A binder has little to grip on a surface rich in alanine, whose side chain is only a methyl group. The site considered here, on a heavy metal transporter from Cyanophyceae, posed that problem: a stretch of helices and loops where small nonpolar residues mixed with a few larger and charged ones. The binder was a nanobody (VHH). Every structure and outcome below was predicted, and none came from a binding experiment.

Target sequence: MELKLYVPDMACSACRDTITAAIQAIDPAVTVRADLETKWLQIETTAPEPRVRQVIQRAGYTIKEV

Starting nanobody: EVQLVESGGGLVQAGGSLRLFCAASGFTFSDYYISWLRQAPGKRREWVALIEDDGTIYYADSVKDRFTISRDNAKNTVSLQMNSLKPEDTAIYFCARAKLPPGGSHFKPDFYWGQGTQVTVSS

Co-folded model of the target and the binder:
């Protein structure tokens, strides 16, 4: 499953790394690609999308619907 | 000193069952999320099931209703009961630990996984 999420407050590489670690807590085999200029995340995982969204939000980041 | 040791793998006929175990040592087991992953020959390691530190459970769609994960914090073990096994379940199965990062801090990934146990399902 591939997820594309817009995270406008992902400002720097440390933000990306924290978001990646949050997703890795539920799926250690996850692939996360982040574009810090466009604020898009691409996530390849078999974990449930609602839980992926929840751990990003609990790490302190906003997911905005576009 | 951190160790995760998987056991219980073997050869089983399609439709059969196996129970896998993951024995943990060297860390505060009750603080960690524990997951099972699997890797079939020539394929990427994929997530199968998760049990969180509070006991909340998630499964991949491909194993839902067939596999059951459980944890015993007193024995530092996690088990995976696998029922109605199919040839496509053939893989090396790994258990892994991870923590959810605290909000607003730099957090290095703190995951670890074991050496794996082979499950072979014959038709």

Residues are numbered sequentially along each chain, not by an antibody scheme. In the starting model, the nanobody's framework lay against the target loops around P28 and T46, CDR1 and CDR2 met target I26 and R51, and CDR3 covered the helix bearing A21 and A25. Each mutant was made from, and compared with, the best design up to that point, called the parent sequence.

The P109N edit replaced a CDR3 proline that rested against target A21. The modelled interface was essentially unchanged, and the parent sequence was kept. The asparagine formed a hydrogen bond to the backbone of A21, apparently exchanging a small nonpolar contact for a polar one of similar worth.

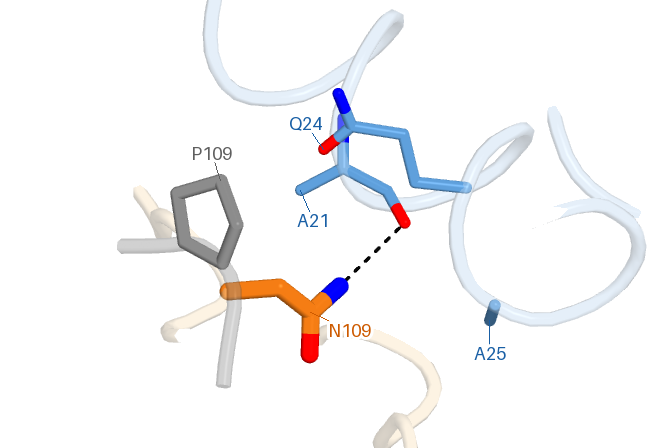
P109N is shown near target A21, Q24 and A25, with the old side chain in gray, the new one in orange and target residues in blue. Only one of the repeated predictions is pictured each time, with dashes for its possible hydrogen bonds; the discussion ignores those that don't recur across predictions.

A98I put a branched, bulkier side chain in place of the CDR3 alanine that touched target A25. The modelled interface deteriorated, so alanine stayed. The mutant could not be placed reliably on the target, leaving no contacts to interpret, but there was plausibly too little room for isoleucine so close to the helix.

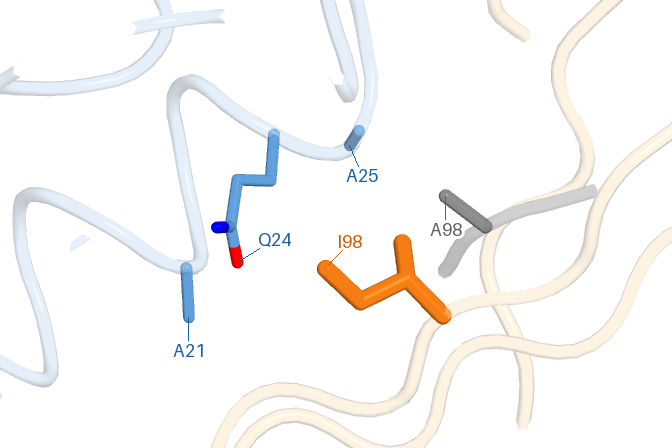
A98I is shown with target A21, Q24 and A25.

In CDR2, E52 formed a salt bridge with target R51, and E52D kept its charge while shortening it by one methylene group. With this edit the modelled interface deteriorated, and it was dropped. No dependable binding pose emerged. A negative charge alone seemed insufficient, perhaps because aspartate could not carry it far enough toward the arginine.

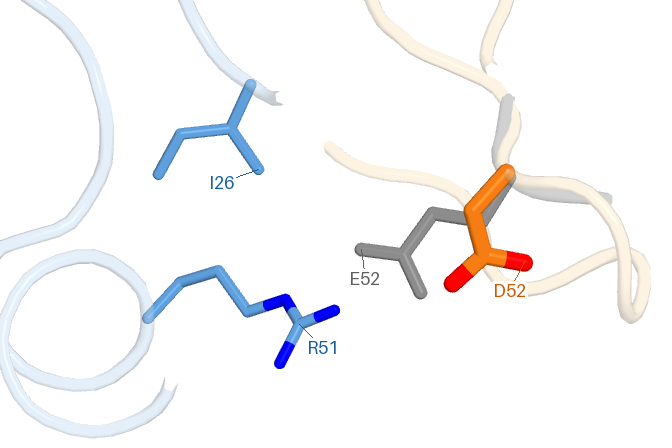
The E52D mutant is laid onto the pose of the parent sequence, beside target I26 and R51.

G103Q added a long polar side chain to a CDR3 glycine that only grazed target R58 and A59. The modelled interface improved, and this mutant became the parent sequence. The glutamine itself merely brushed R58, while binder L100 lost its contact with target A22, so the contacts did not explain the gain.

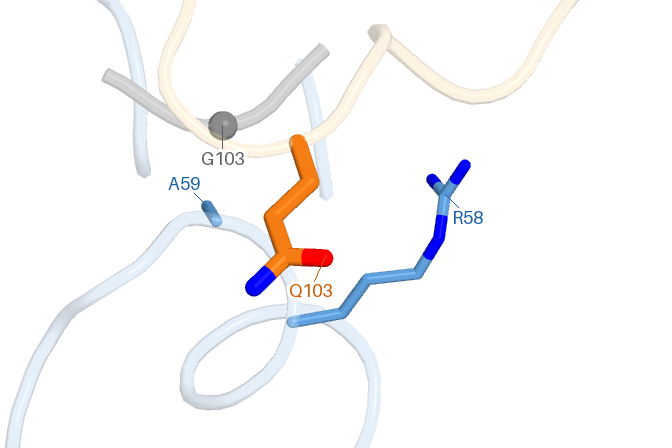
G103Q is shown beside target R58 and A59.

A98S added a hydroxyl group to the CDR3 alanine lying against target A25. The modelled interface improved greatly, and the edit was carried forward alongside G103Q. Serine preserved the contact with A25 and also hydrogen-bonded to its backbone. Elsewhere, binder Q103 gained a hydrogen bond to the backbone of target R58, and binder Y33 lost its contact with A25. Serine probably suited this spot because it was small enough to fit and could use the only polar atoms that an alanine offers, those of its main chain.

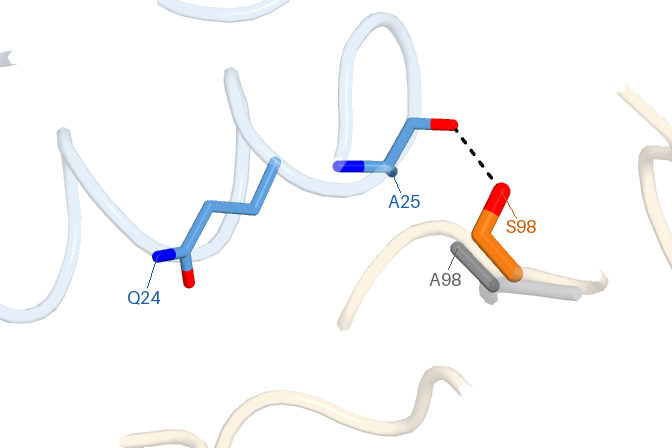
A98S is shown with target Q24 and A25.

K108I exchanged a charged CDR3 residue, which had no lasting contact with the target, for a hydrophobic one. The modelled interface held about level, and the edit was not adopted. Isoleucine found no stable partner either, suggesting that this side chain contributed little to recognition.

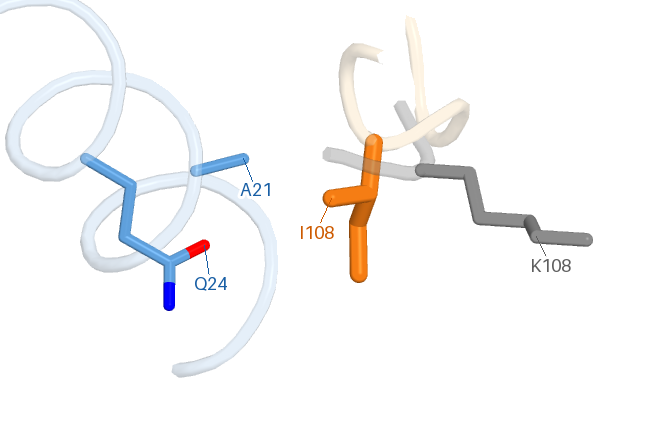
K108I is shown with target A21 and Q24.

E52D was then made in the parent sequence that carried Q103 and S98, where the glutamate still paired with target R51. The modelled interface deteriorated sharply, and E52 was retained. Again the complex could not be modelled with confidence. The gains in CDR3 evidently did not make up for a shorter acid in CDR2.

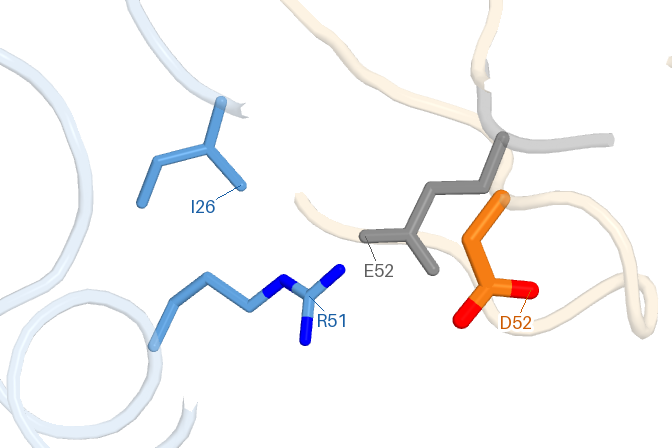
E52D is shown in the updated parent sequence, with target I26 and R51.

S35A removed the hydroxyl from a CDR1 serine that made only glancing contact with target P28. A large deterioration of the modelled interface followed, so serine stayed. The mutant had no trustworthy pose, and so faint an original contact did not account for the loss. The hydroxyl may have helped to organize the nanobody's own binding face, although that remained a conjecture.

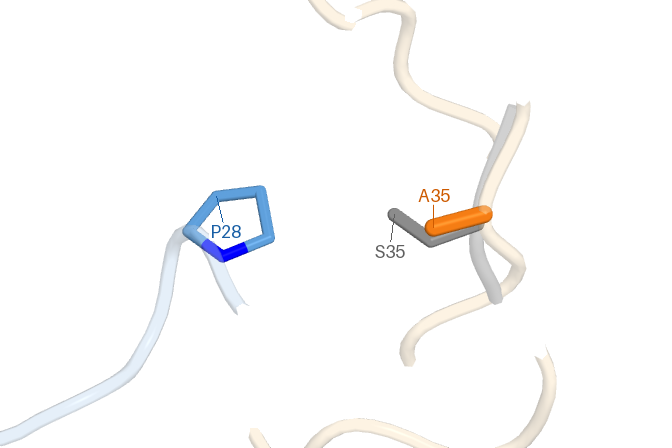
S35A is shown next to target P28.

L100Y introduced an aromatic ring and a hydroxyl where the CDR3 leucine now nestled against target A25, V55 and R58. The modelled interface deteriorated, and leucine was kept. Tyrosine held those contacts, reached target A22 and hydrogen-bonded to the backbones of V55 and A59, while binder Y33 regained A25. However, Y33 lost its hydrogen bond to target R51, and target R58 lost both a hydrogen bond from the backbone of binder P101 and its packing with binder Q103. The larger ring probably made its own contacts at the expense of its neighbours'.

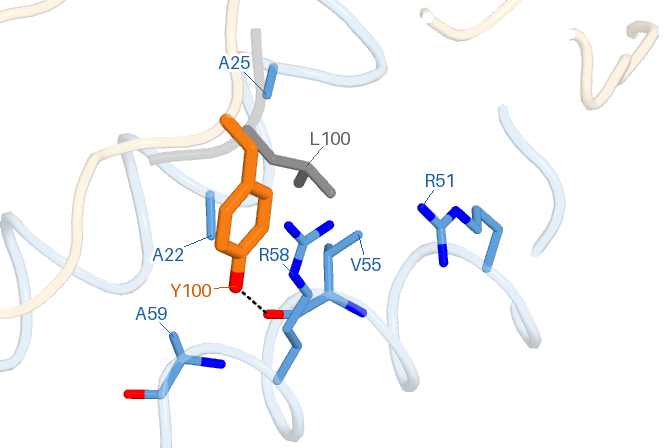
L100Y is shown among target A22, A25, R51, V55, R58 and A59.

E52N replaced the glutamate paired with target R51 by a shorter, neutral amide. The modelled interface deteriorated severely, and the parent sequence stood. No reliable arrangement of the two proteins was found. Asparagine gave up both reach and charge, each of which probably mattered for engaging the arginine.

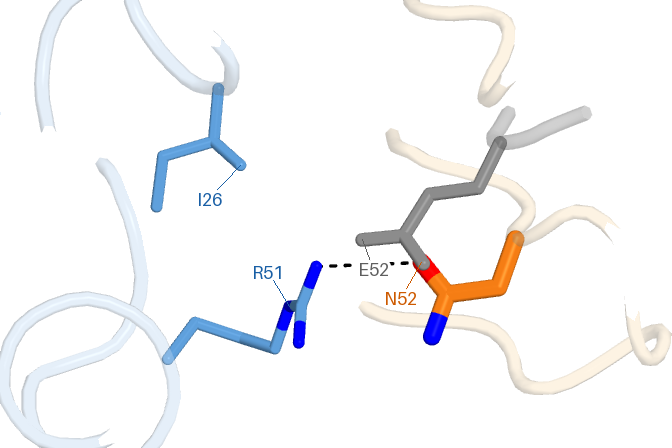
E52N is shown with target I26 and R51.

Q103G restored the original glycine at a point when the glutamine lay against target R58 and hydrogen-bonded to its backbone. On reversion the modelled interface deteriorated, so Q103 remained. Glycine made no persistent contact, and binder L100 and P101 also lost their hold on R58. Even the framework salt bridge from binder R44 to target E44 disappeared. This suggested that glutamine helped to steady the loop, through its own contacts or by being less flexible in the backbone than glycine.

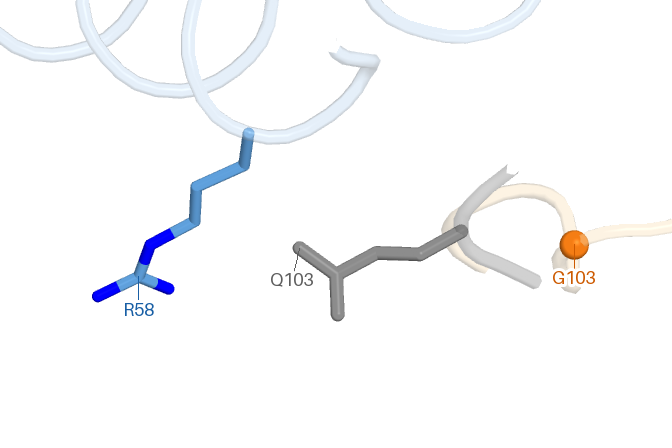
Q103G is shown beside target R58.

At the adjacent CDR3 position, G104S gave a small polar side chain to a glycine with no regular target partner. The modelled interface deteriorated, and the edit was discarded. Serine only skimmed target R58, A59 and G60, which offered no clear explanation. The loop may have needed a backbone shape here that glycine adopts more easily.

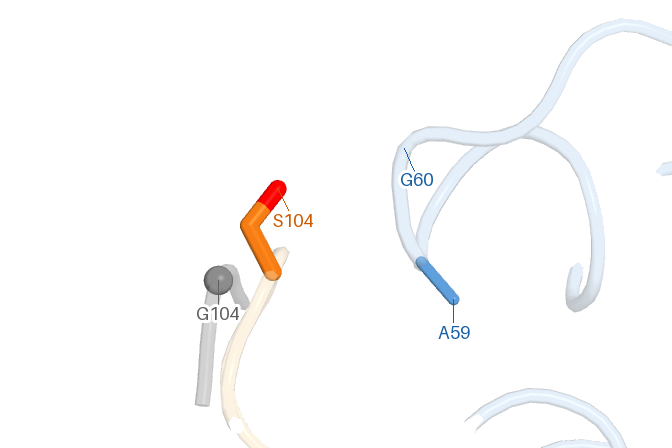
G104S is shown near target A59 and G60.

F111I substituted a smaller aliphatic side chain for the CDR3 phenylalanine that touched target Q24 and P28. Here the modelled interface improved, and I111 joined the parent sequence. Isoleucine packed against P28 alone, and binder P101 lost its contact with target A22. Since the gain came with no added contacts, its cause was uncertain, though a compact side chain may have sat more comfortably against the proline ring.

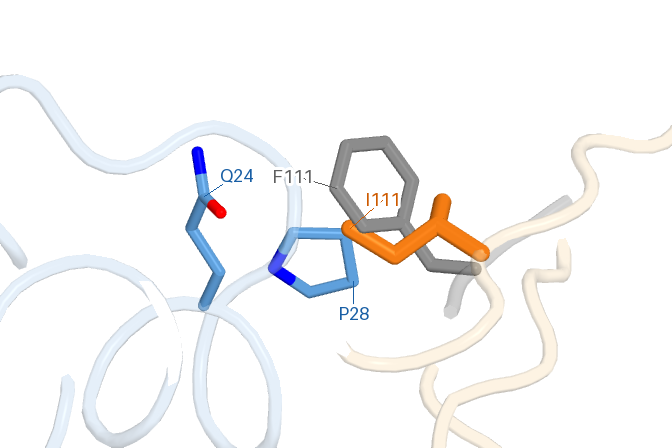
F111I is shown with target Q24 and P28.

I111Y placed a phenol ring at the same position, where isoleucine rested on target P28. This caused the modelled interface to deteriorate, and isoleucine was retained. Tyrosine touched both Q24 and P28, and binder P101 again met target A22, recreating the pattern seen with phenylalanine. That both aromatic residues fared worse than isoleucine supported the idea that a ring was too bulky for the best fit.

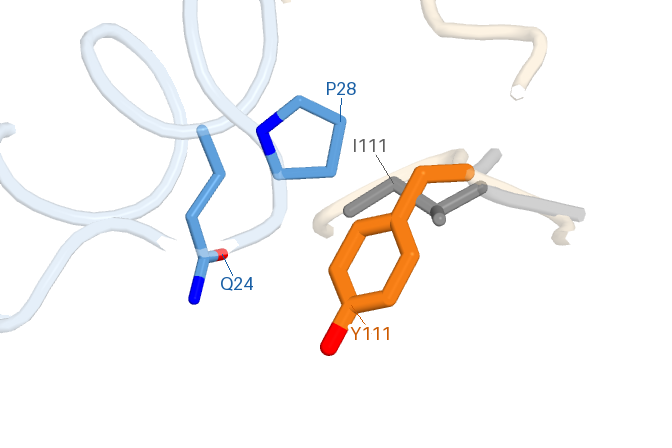
I111Y is shown with target Q24 and P28.

E52A cut the CDR2 partner of target R51 back to a methyl group. The modelled interface deteriorated greatly, and the edit was rejected. Alanine made no sustained contact with the target, and the losses spread: binder Y33 no longer hydrogen-bonded to R51, binder Y58 left target P48, and binder L100 left target R58. The salt bridge may therefore have positioned the arginine and helped to seat the surrounding residues.

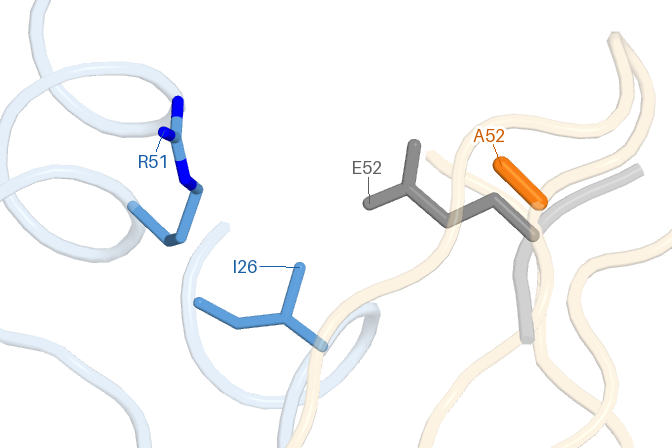
E52A is shown beside target I26 and R51.

E52Q preserved the length of the glutamate that bridged to target R51 but removed its charge. The modelled interface deteriorated, leaving the parent sequence in place. Glutamine still reached R51, with a hydrogen bond in place of the salt bridge. Binder P101 gained contact with target A22, while binder E46 lost contact with target T46. The setback was milder than with asparagine or alanine, consistent with length preserving part of the interaction and charge supplying the rest.

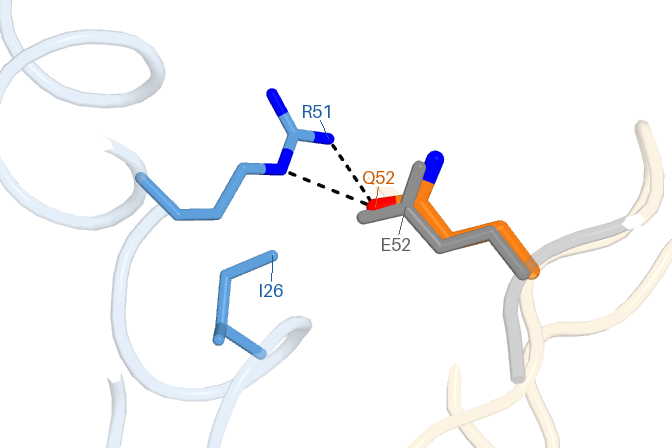
E52Q is shown beside target I26 and R51.

The best design overall was A98S+G103Q+F111I, whose modelled interface was confidently predicted and greatly improved over that of the starting nanobody.

Final sequence: EVQLVESGGGLVQAGGSLRLFCAASGFTFSDYYISWLRQAPGKRREWVALIEDDGTIYYADSVKDRFTISRDNAKNTVSLQMNSLKPEDTAIYFCARSKLPPQGSHFKPDIYWGQGTQVTVSS

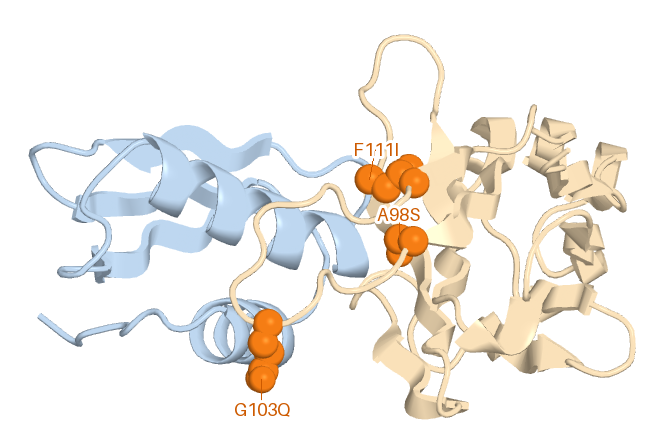
The whole final complex is shown with the target in pale blue, the binder in pale orange and the side chains that differ from the start as orange spheres.

The predictions favored a binder that met target R51 with a long, negatively charged side chain, glutamate at position 52, flanked by binder Y33 and Y58. In CDR3 they favored a small hydrogen-bonding serine at 98 for the backbone of target A25, leucine at 100 against A25, V55 and R58, glutamine at 103 beside R58, and a compact isoleucine at 111 on P28. The framework also carried much of the modelled interface, although these residues were never varied: binder L37 and W113 covered target P28 and A29, binder W47 lay across the loops at D27 and T46 to P48, and binder R44 paired with target E44. Binder positions 108 and 109 each tolerated the one substitution tried.

The predictions disfavored shortening or neutralizing E52, placing bulky isoleucine at 98, and using tyrosine at 100 or an aromatic ring at 111. They also argued against glycine at 103, alanine at 35 and serine at 104, even though the starting residues at those positions hardly touched the target. On this alanine-rich surface, side chains that fitted without disturbing their neighbours tended to fare better than larger ones that touched more of it.